Researcher: The target is a ubiquitin-like domain-containing protein from Nepetoideae: MEGRATTSGKSRLDQPLQHKTVVAIKSQDGDTAYYRVEREKKIGVLLSIYCKGRNIKKSDVTFIHDGVRIQPTKTFIQLGIKDGDEIDAMVHQNGGGYLC

The starting design is a 74-residue minibinder: MSKMEIIRLLIKRLEAVLAKGKAGNYEGFEDDFDRAMLRLQRLADEVGSDEVDKKIFDLEFMYMKIFNLKLAAQ

In silico complex, binder last:
């Protein structure tokens, strides 16, 4: 029975998968998208996936977590993003965004 | 087997997982995708191919869409 017992269980005992977390990105229109992410990864890829799905330019959107603008080069760990946390996506209008 | 041959097999496996999820079969969806993607990402880092990296991005995009369809169906 070599190797079959380990595949039939589909156990969650594998510790590398314990670093996955679910993050939500909440759009201004109230729509929410959910993502399973590795906490050690940089957030920039997730933001790119979100922008592609909504057909918007990354430069036209500001992403906010816990009141702070997200830097795309940071990891989820560095940003302190935990399971179930929400990220706000704010689409800029010409002349409507924050300046300085 | 070369690294590129293994990469192509992992891509086919990921595409099969996504196809089952697209058809509404979510059994093992997250775990099967995560395991194959982890292996693919490690090989992609070793190879450094823009083509493979672009394919990984597309696979992750399709995963996100199906994952949200699964949640909406619950």
């Amino acid at each position: 029975m070599e190797g079959r017992a380990t595949t039939s269980g589909k156990s969650r005992l594998d510790q590398p998968l314990q670093h996955k977390t679910v993050v939500a990105i909440k759009s201004q229109d109230g729509d929410t998208a959910y993502y399973r992410v590795e906490r050690e990864k940089k957030i920039g890829v997730l933001l790119s996936i979100y922008c592609k799905g909504r057909n918007i330019k990354k430069s036209d959107v500001t992403f906010i977590h816990d009141g702070v603008r997200i830097q795309p080069t940071k990891t989820f760990i560095q940003l302190g993003i935990k399971d179930g946390d929400e990220i706000d996506a704010m689409v800029h209008q010409n002349g409507g965004g924050y300046l300085c | 087997m070369s690294k590129m041959e293994i990469i192509r097999l992992l891509i086919k496996r990921l595409e099969a997982v996504l196809a089952k999820g697209k058809a509404g079969n979510y059994e093992g969806f997250e775990d099967d995708f995560d395991r194959a993607m982890l292996r693919l990402q490690r090989l992609a880092d070793e190879v450094g191919s823009d083509e493979v990296d672009k394919k990984i991005f597309d696979l992750e995009f399709m995963y996100m869409k199906i994952f949200n369809l699964k949640l909406a169906a619950q």

Where do they meet?

Modeller: The structures here are modelled, so every effect on binding is a prediction, not a measurement. On the target's strands, Lys20 and Arg36 form salt bridges with Asp34 of binder helix 2, while Tyr34 and Tyr35 meet helix 3. That helix also lays Phe57 and Phe61 against the target helix bearing Ile49 and Lys52.

Researcher: Do E27D, D58E and M64N together strengthen or weaken the complex?

Modeller: They are predicted to strengthen it, making this mutant the working design. The pose shifts. Binder loop position 27 has no steady contact either way. On helix 3, Glu58 loses the salt bridge Asp58 made with target Lys52, and Asn64 keeps methionine's contact with target Tyr35 but not Ile49. These losses don't explain the gain.

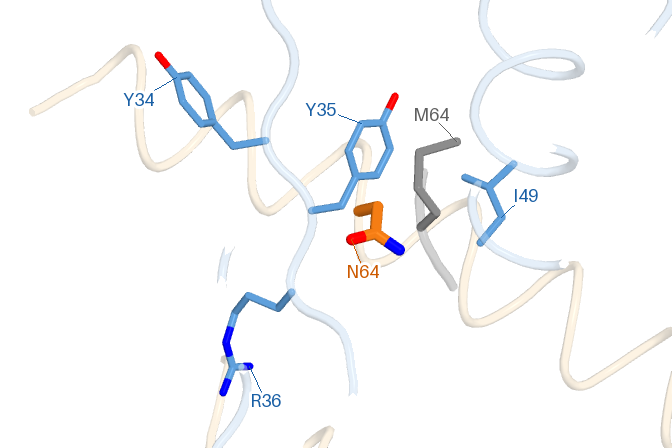
M64N near target Tyr35 and Ile49, with the old side chain gray, the new one orange and target residues blue. Each close-up shows one of several predicted models, with close polar atoms joined by dashes; some don't hold up in repeat predictions, and the text doesn't count them.

Researcher: Is Q41E affinity-enhancing, affinity-reducing or neutral?

Modeller: Neutral in the prediction, so it isn't kept. Gln41, on binder helix 2, only grazes target Glu38 and Lys41. In a shifted pose, glutamate forms a salt bridge with that lysine but sits near the like charge of Glu38, and the effects may cancel.

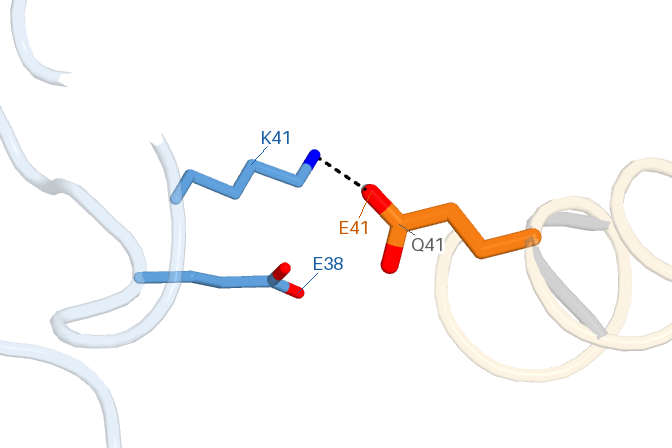
Q41E near target Glu38 and Lys41, with the old binder laid onto the new pose.

Researcher: Do R39A, Y63K and N64T bring stronger binding than the working design?

Modeller: No, predicted binding weakens sharply, and no reliable pose emerges. Binder Arg39 has no steady contact to lose, but Tyr63 hydrogen-bonds to target Arg36 and Asn64 rests on target Tyr35. Lysine at 63 may repel that arginine, though the edits can't be separated.

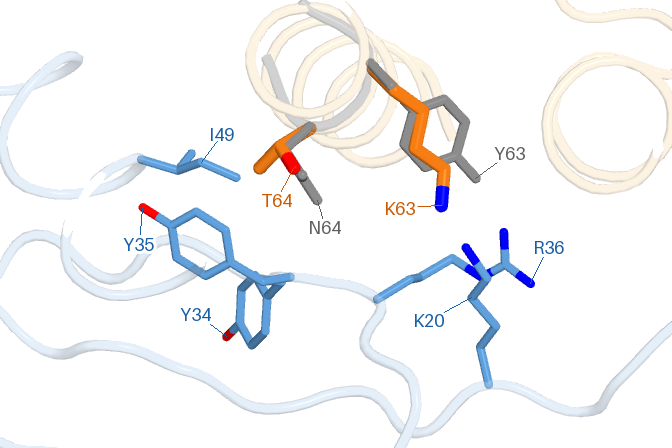
N64T and Y63K laid onto the earlier pose, near target Tyr35 and Arg36.

Researcher: Does the mutant with D34F, L38H and F67W bind more tightly or more loosely?

Modeller: Far more loosely, by prediction, with no trustworthy placement. Phenylalanine cannot replace binder Asp34's salt bridges to target Lys20 and Arg36. The edits also alter Leu38, which touches target Leu17, and enlarge Phe67, which lies against target Tyr34 and Arg36. Any of these could contribute.

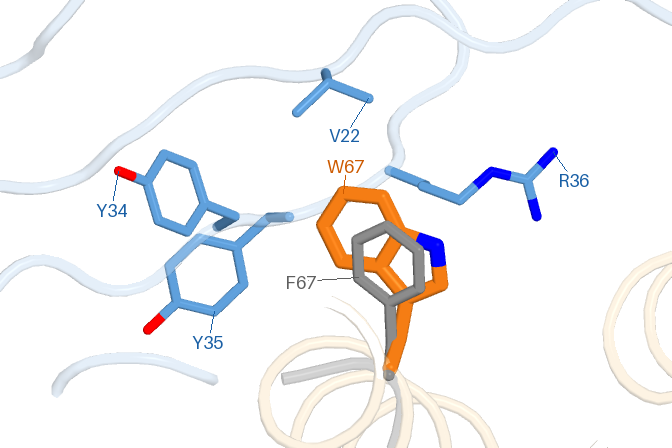
F67W laid onto the earlier pose, near target Tyr34 and Arg36.

Researcher: Do R35P, L38D and F67L strengthen or weaken the complex?

Modeller: They are expected to weaken it greatly, leaving the pose uncertain. Proline removes binder Arg35's salt bridge with target Asp14 and may distort helix 2. Aspartate puts a charge where Leu38 meets target Leu17, and position 67 loses its aromatic ring.

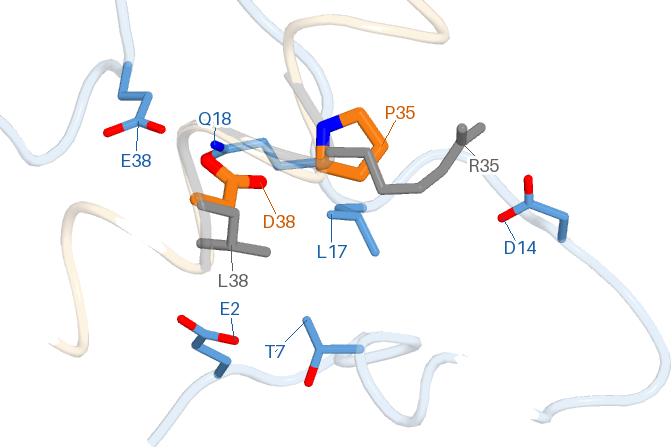
L38D and R35P laid onto the earlier pose, near target Asp14 and Leu17.

Researcher: How would you classify N64Q?

Modeller: As strongly affinity-enhancing in the prediction, and it becomes the working design. Binder Asn64 contacts only target Tyr35. Gln64 also reaches Ile49 and hydrogen-bonds to the backbone of target Arg36. The pose shifts, and binder Phe67 gains contact with target Val22 and Tyr35. Glutamine seems to combine the original methionine's reach with an amide that can pair with the strand.

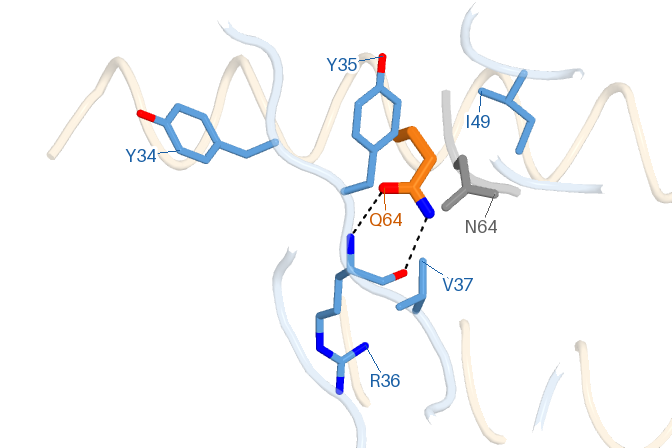
N64Q near target Tyr35, Arg36 and Ile49.

Researcher: Do A36S, R42D and Q64E bring stronger binding?

Modeller: No, modelled binding is much weaker, with no dependable pose. Binder Ala36 and Arg42 make no steady target contact, though their replacements could destabilize helix 2. Glu64 has glutamine's shape but cannot donate a side-chain hydrogen bond to the target backbone, and it brings charge toward target Ile49. That is a plausible cause, but it isn't isolated.

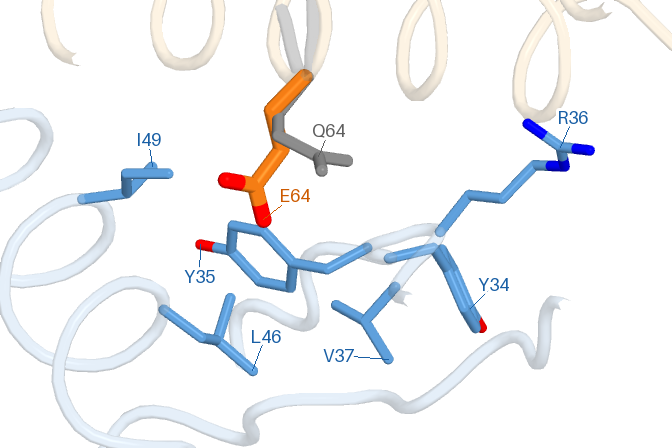
Q64E laid onto the earlier pose, near target Tyr35, Arg36 and Ile49.

Researcher: With E30I, L38I and F67L, is binding tighter or looser?

Modeller: It is predicted to be much looser. Binder Ile30 still touches target Arg36 but lacks glutamate's salt bridge. Ile38 gives up leucine's contact with target Pro16 and just brushes Glu38. Leu67 keeps target Arg36 but loses Val22, Tyr34 and Tyr35. The pose moves, and binder Tyr63's hydrogen bond disappears too.

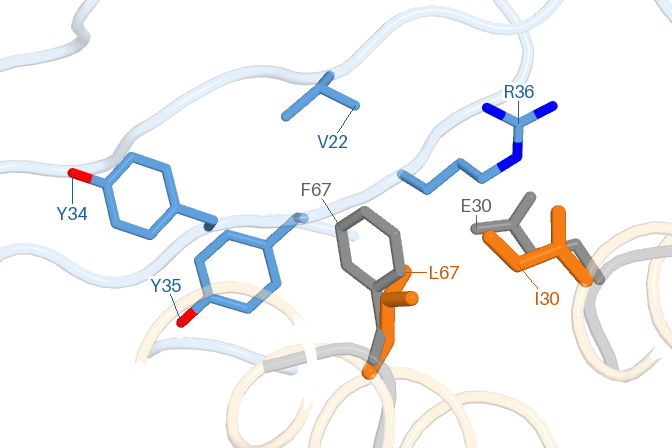
F67L and E30I near target Val22, Tyr34, Tyr35 and Arg36.

Researcher: Does D34N strengthen or weaken the complex?

Modeller: It weakens the modelled complex severely, and the binder finds no convincing position. Asparagine is about the size of binder Asp34 but neutral, so it cannot form the salt bridges with target Lys20 and Arg36. This lone edit suggests that the charge itself matters.

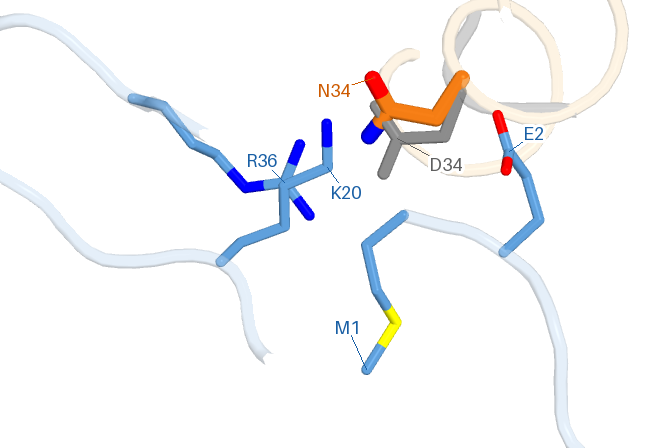
D34N laid onto the earlier pose, near target Lys20 and Arg36.

Researcher: Which class fits R42Q, F57Q and E60R together?

Modeller: Strongly affinity-reducing, as computed, with the pose unresolved. Binder Arg42 has no steady contact, and Glu60 only skims target Val45 and Ile49. Phe57, however, covers target Ser48, Ile49 and Lys52. Losing that hydrophobic ring may matter most, although arginine at 60 also adds positive charge near a lysine-bearing helix.

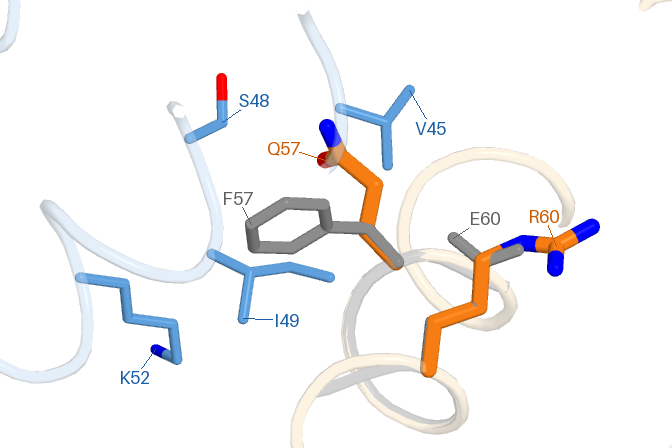
F57Q and E60R laid onto the earlier pose, near target Val45, Ser48, Ile49 and Lys52.

Researcher: Does F61I bring stronger binding?

Modeller: No, predicted binding falls steeply. Binder Phe61 spans target Ile49, Lys52 and Gly53, whereas isoleucine misses Gly53. The pose shifts, and binder Gln64 loses target Ile49. Hydrophobicity alone seems insufficient: a long, flat ring probably fits better over the space glycine leaves open.

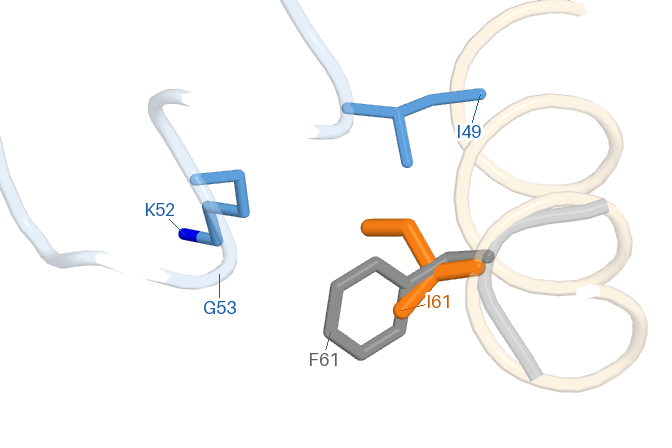
F61I near target Ile49, Lys52 and Gly53.

Researcher: Does the mutant with E30K, D34I and R42Q bind more tightly or more loosely?

Modeller: Far more loosely in the model, which settles on no reliable pose. Binder Glu30 and Asp34 both pair with target Arg36; one becomes positive and the other hydrophobic. Arg42 has no steady partner. The result fits D34N, so the added harm from lysine is unknown.

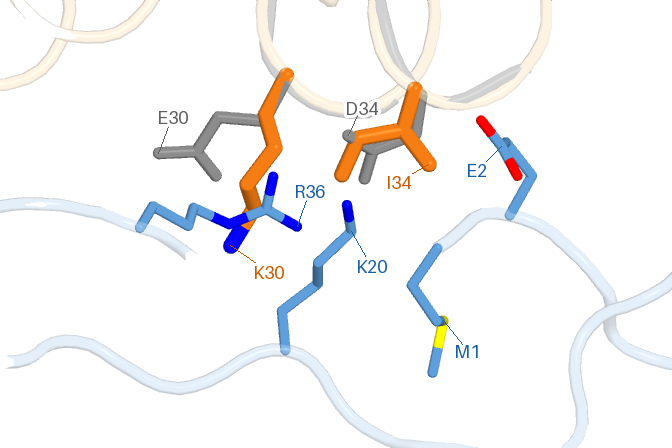
D34I and E30K laid onto the earlier pose, near target Lys20 and Arg36.

Researcher: Do E30D, D31R and F57H strengthen or weaken the complex?

Modeller: They are predicted to weaken it greatly. The shorter binder Asp30 touches target Arg36 without a salt bridge, and position 31 has no steady contact before or after. His57 only grazes the target helix that phenylalanine covers, perhaps because its ring is smaller and more polar. The loss may be shared.

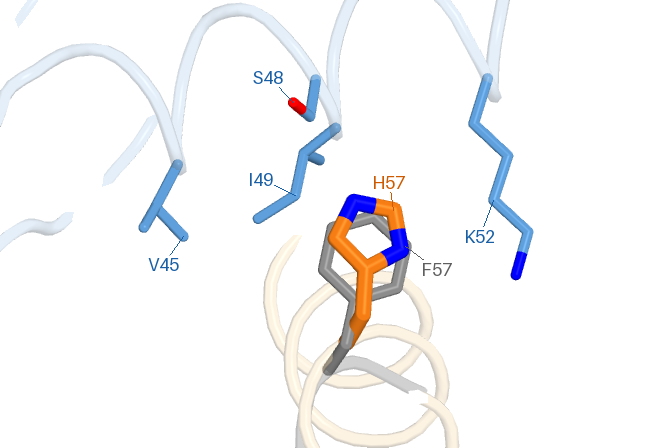
F57H near target Val45, Ser48, Ile49 and Lys52.

Researcher: How do F61D, Y63E and Q64W classify?

Modeller: As heavily affinity-reducing in the prediction, without a credible pose. On binder helix 3, aspartate replaces the ring against target Ile49 and Gly53, glutamate replaces the tyrosine bonded to target Arg36, and bulky tryptophan replaces the amide bonded to that arginine's backbone. None can be singled out.

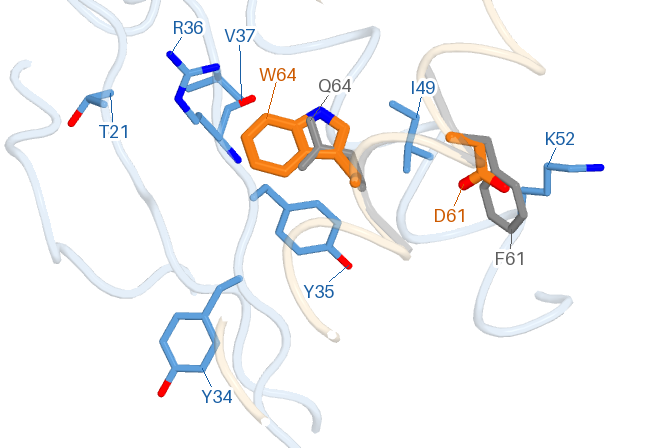
Q64W and F61D laid onto the earlier pose, near target Tyr35, Arg36, Ile49 and Lys52.

Researcher: Does F67M bring stronger binding?

Modeller: No, computed binding is far weaker. Like leucine, binder Met67 keeps only target Arg36, losing Val22, Tyr34 and Tyr35. In the shifted pose, binder Leu71 picks up Val22, but Asp34's salt bridge and Tyr63's hydrogen bond to target Arg36 go, as does Asn68's packing against target Tyr34. The ring apparently holds its neighbours in register.

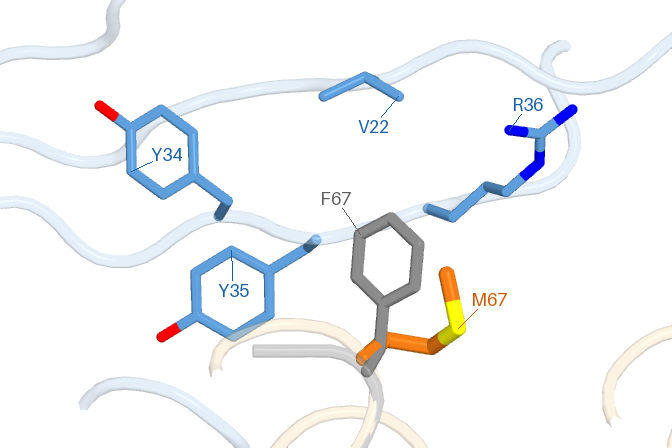
F67M near target Val22, Tyr34, Tyr35 and Arg36.

Researcher: With L38Q, Q41E and S49D, is binding tighter or looser?

Modeller: Tighter, by prediction, so these edits are kept. Binder Gln38 loses leucine's contact with target Pro16 and lightly touches Glu38. Binder Glu41 again pairs with target Lys41 while sitting near Glu38, and loop position 49 has no steady contact either way. Q41E alone was neutral in an earlier design, so the contacts don't establish what helps.

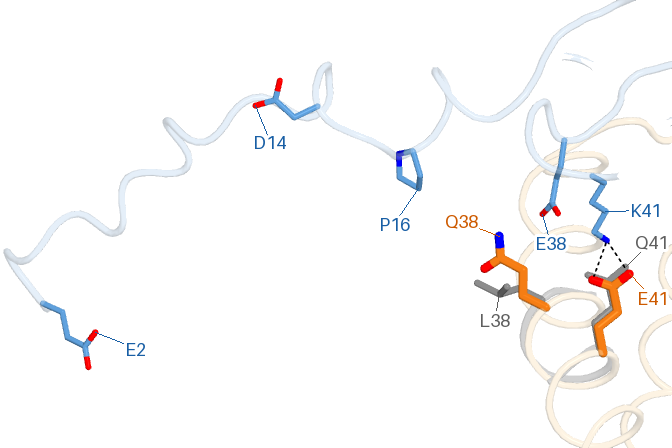
Q41E and L38Q near target Pro16, Glu38 and Lys41.

Researcher: Which design is best overall?

Modeller: That last mutant, carrying E27D, L38Q, Q41E, S49D, D58E and M64Q relative to the start. It has a confidently modelled interface and is predicted to bind far better than the starting design: MSKMEIIRLLIKRLEAVLAKGKAGNYDGFEDDFDRAMQRLERLADEVGDDEVDKKIFELEFMYQKIFNLKLAAQ

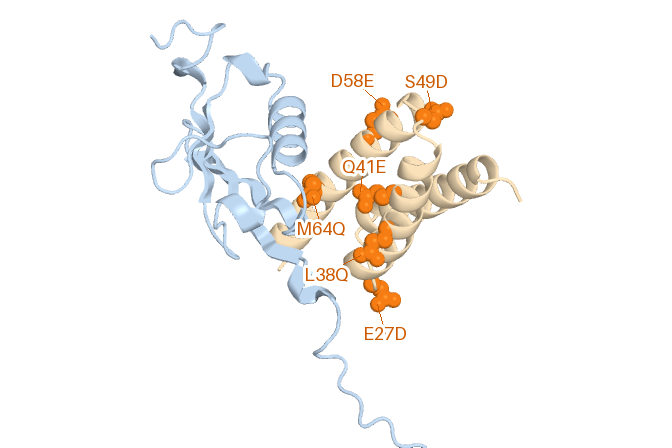
The final complex, with the target pale blue, the binder pale orange and side chains that differ from the start as orange spheres.

Researcher: What does this target want from a binder?

Modeller: The predictions favor a negative charge at binder position 34, facing target Lys20 and Arg36. They favor phenylalanine at 61, over target Ile49 and Gly53, and at 67, against target Val22, Tyr34 and Tyr35. At 64 they favor glutamine, long enough to pack while hydrogen-bonding to the strand backbone.

Binder Glu30, Phe57 and Tyr63 also look worth keeping, though they change only alongside other edits. Asn68 and Leu71 contact target Tyr34 but are untested. Binder positions 27, 38, 41, 49 and 58 tolerate some polar or acidic replacements. The predictions argue against neutralizing Asp34 or trading the interface phenylalanines for non-aromatic side chains, even hydrophobic ones.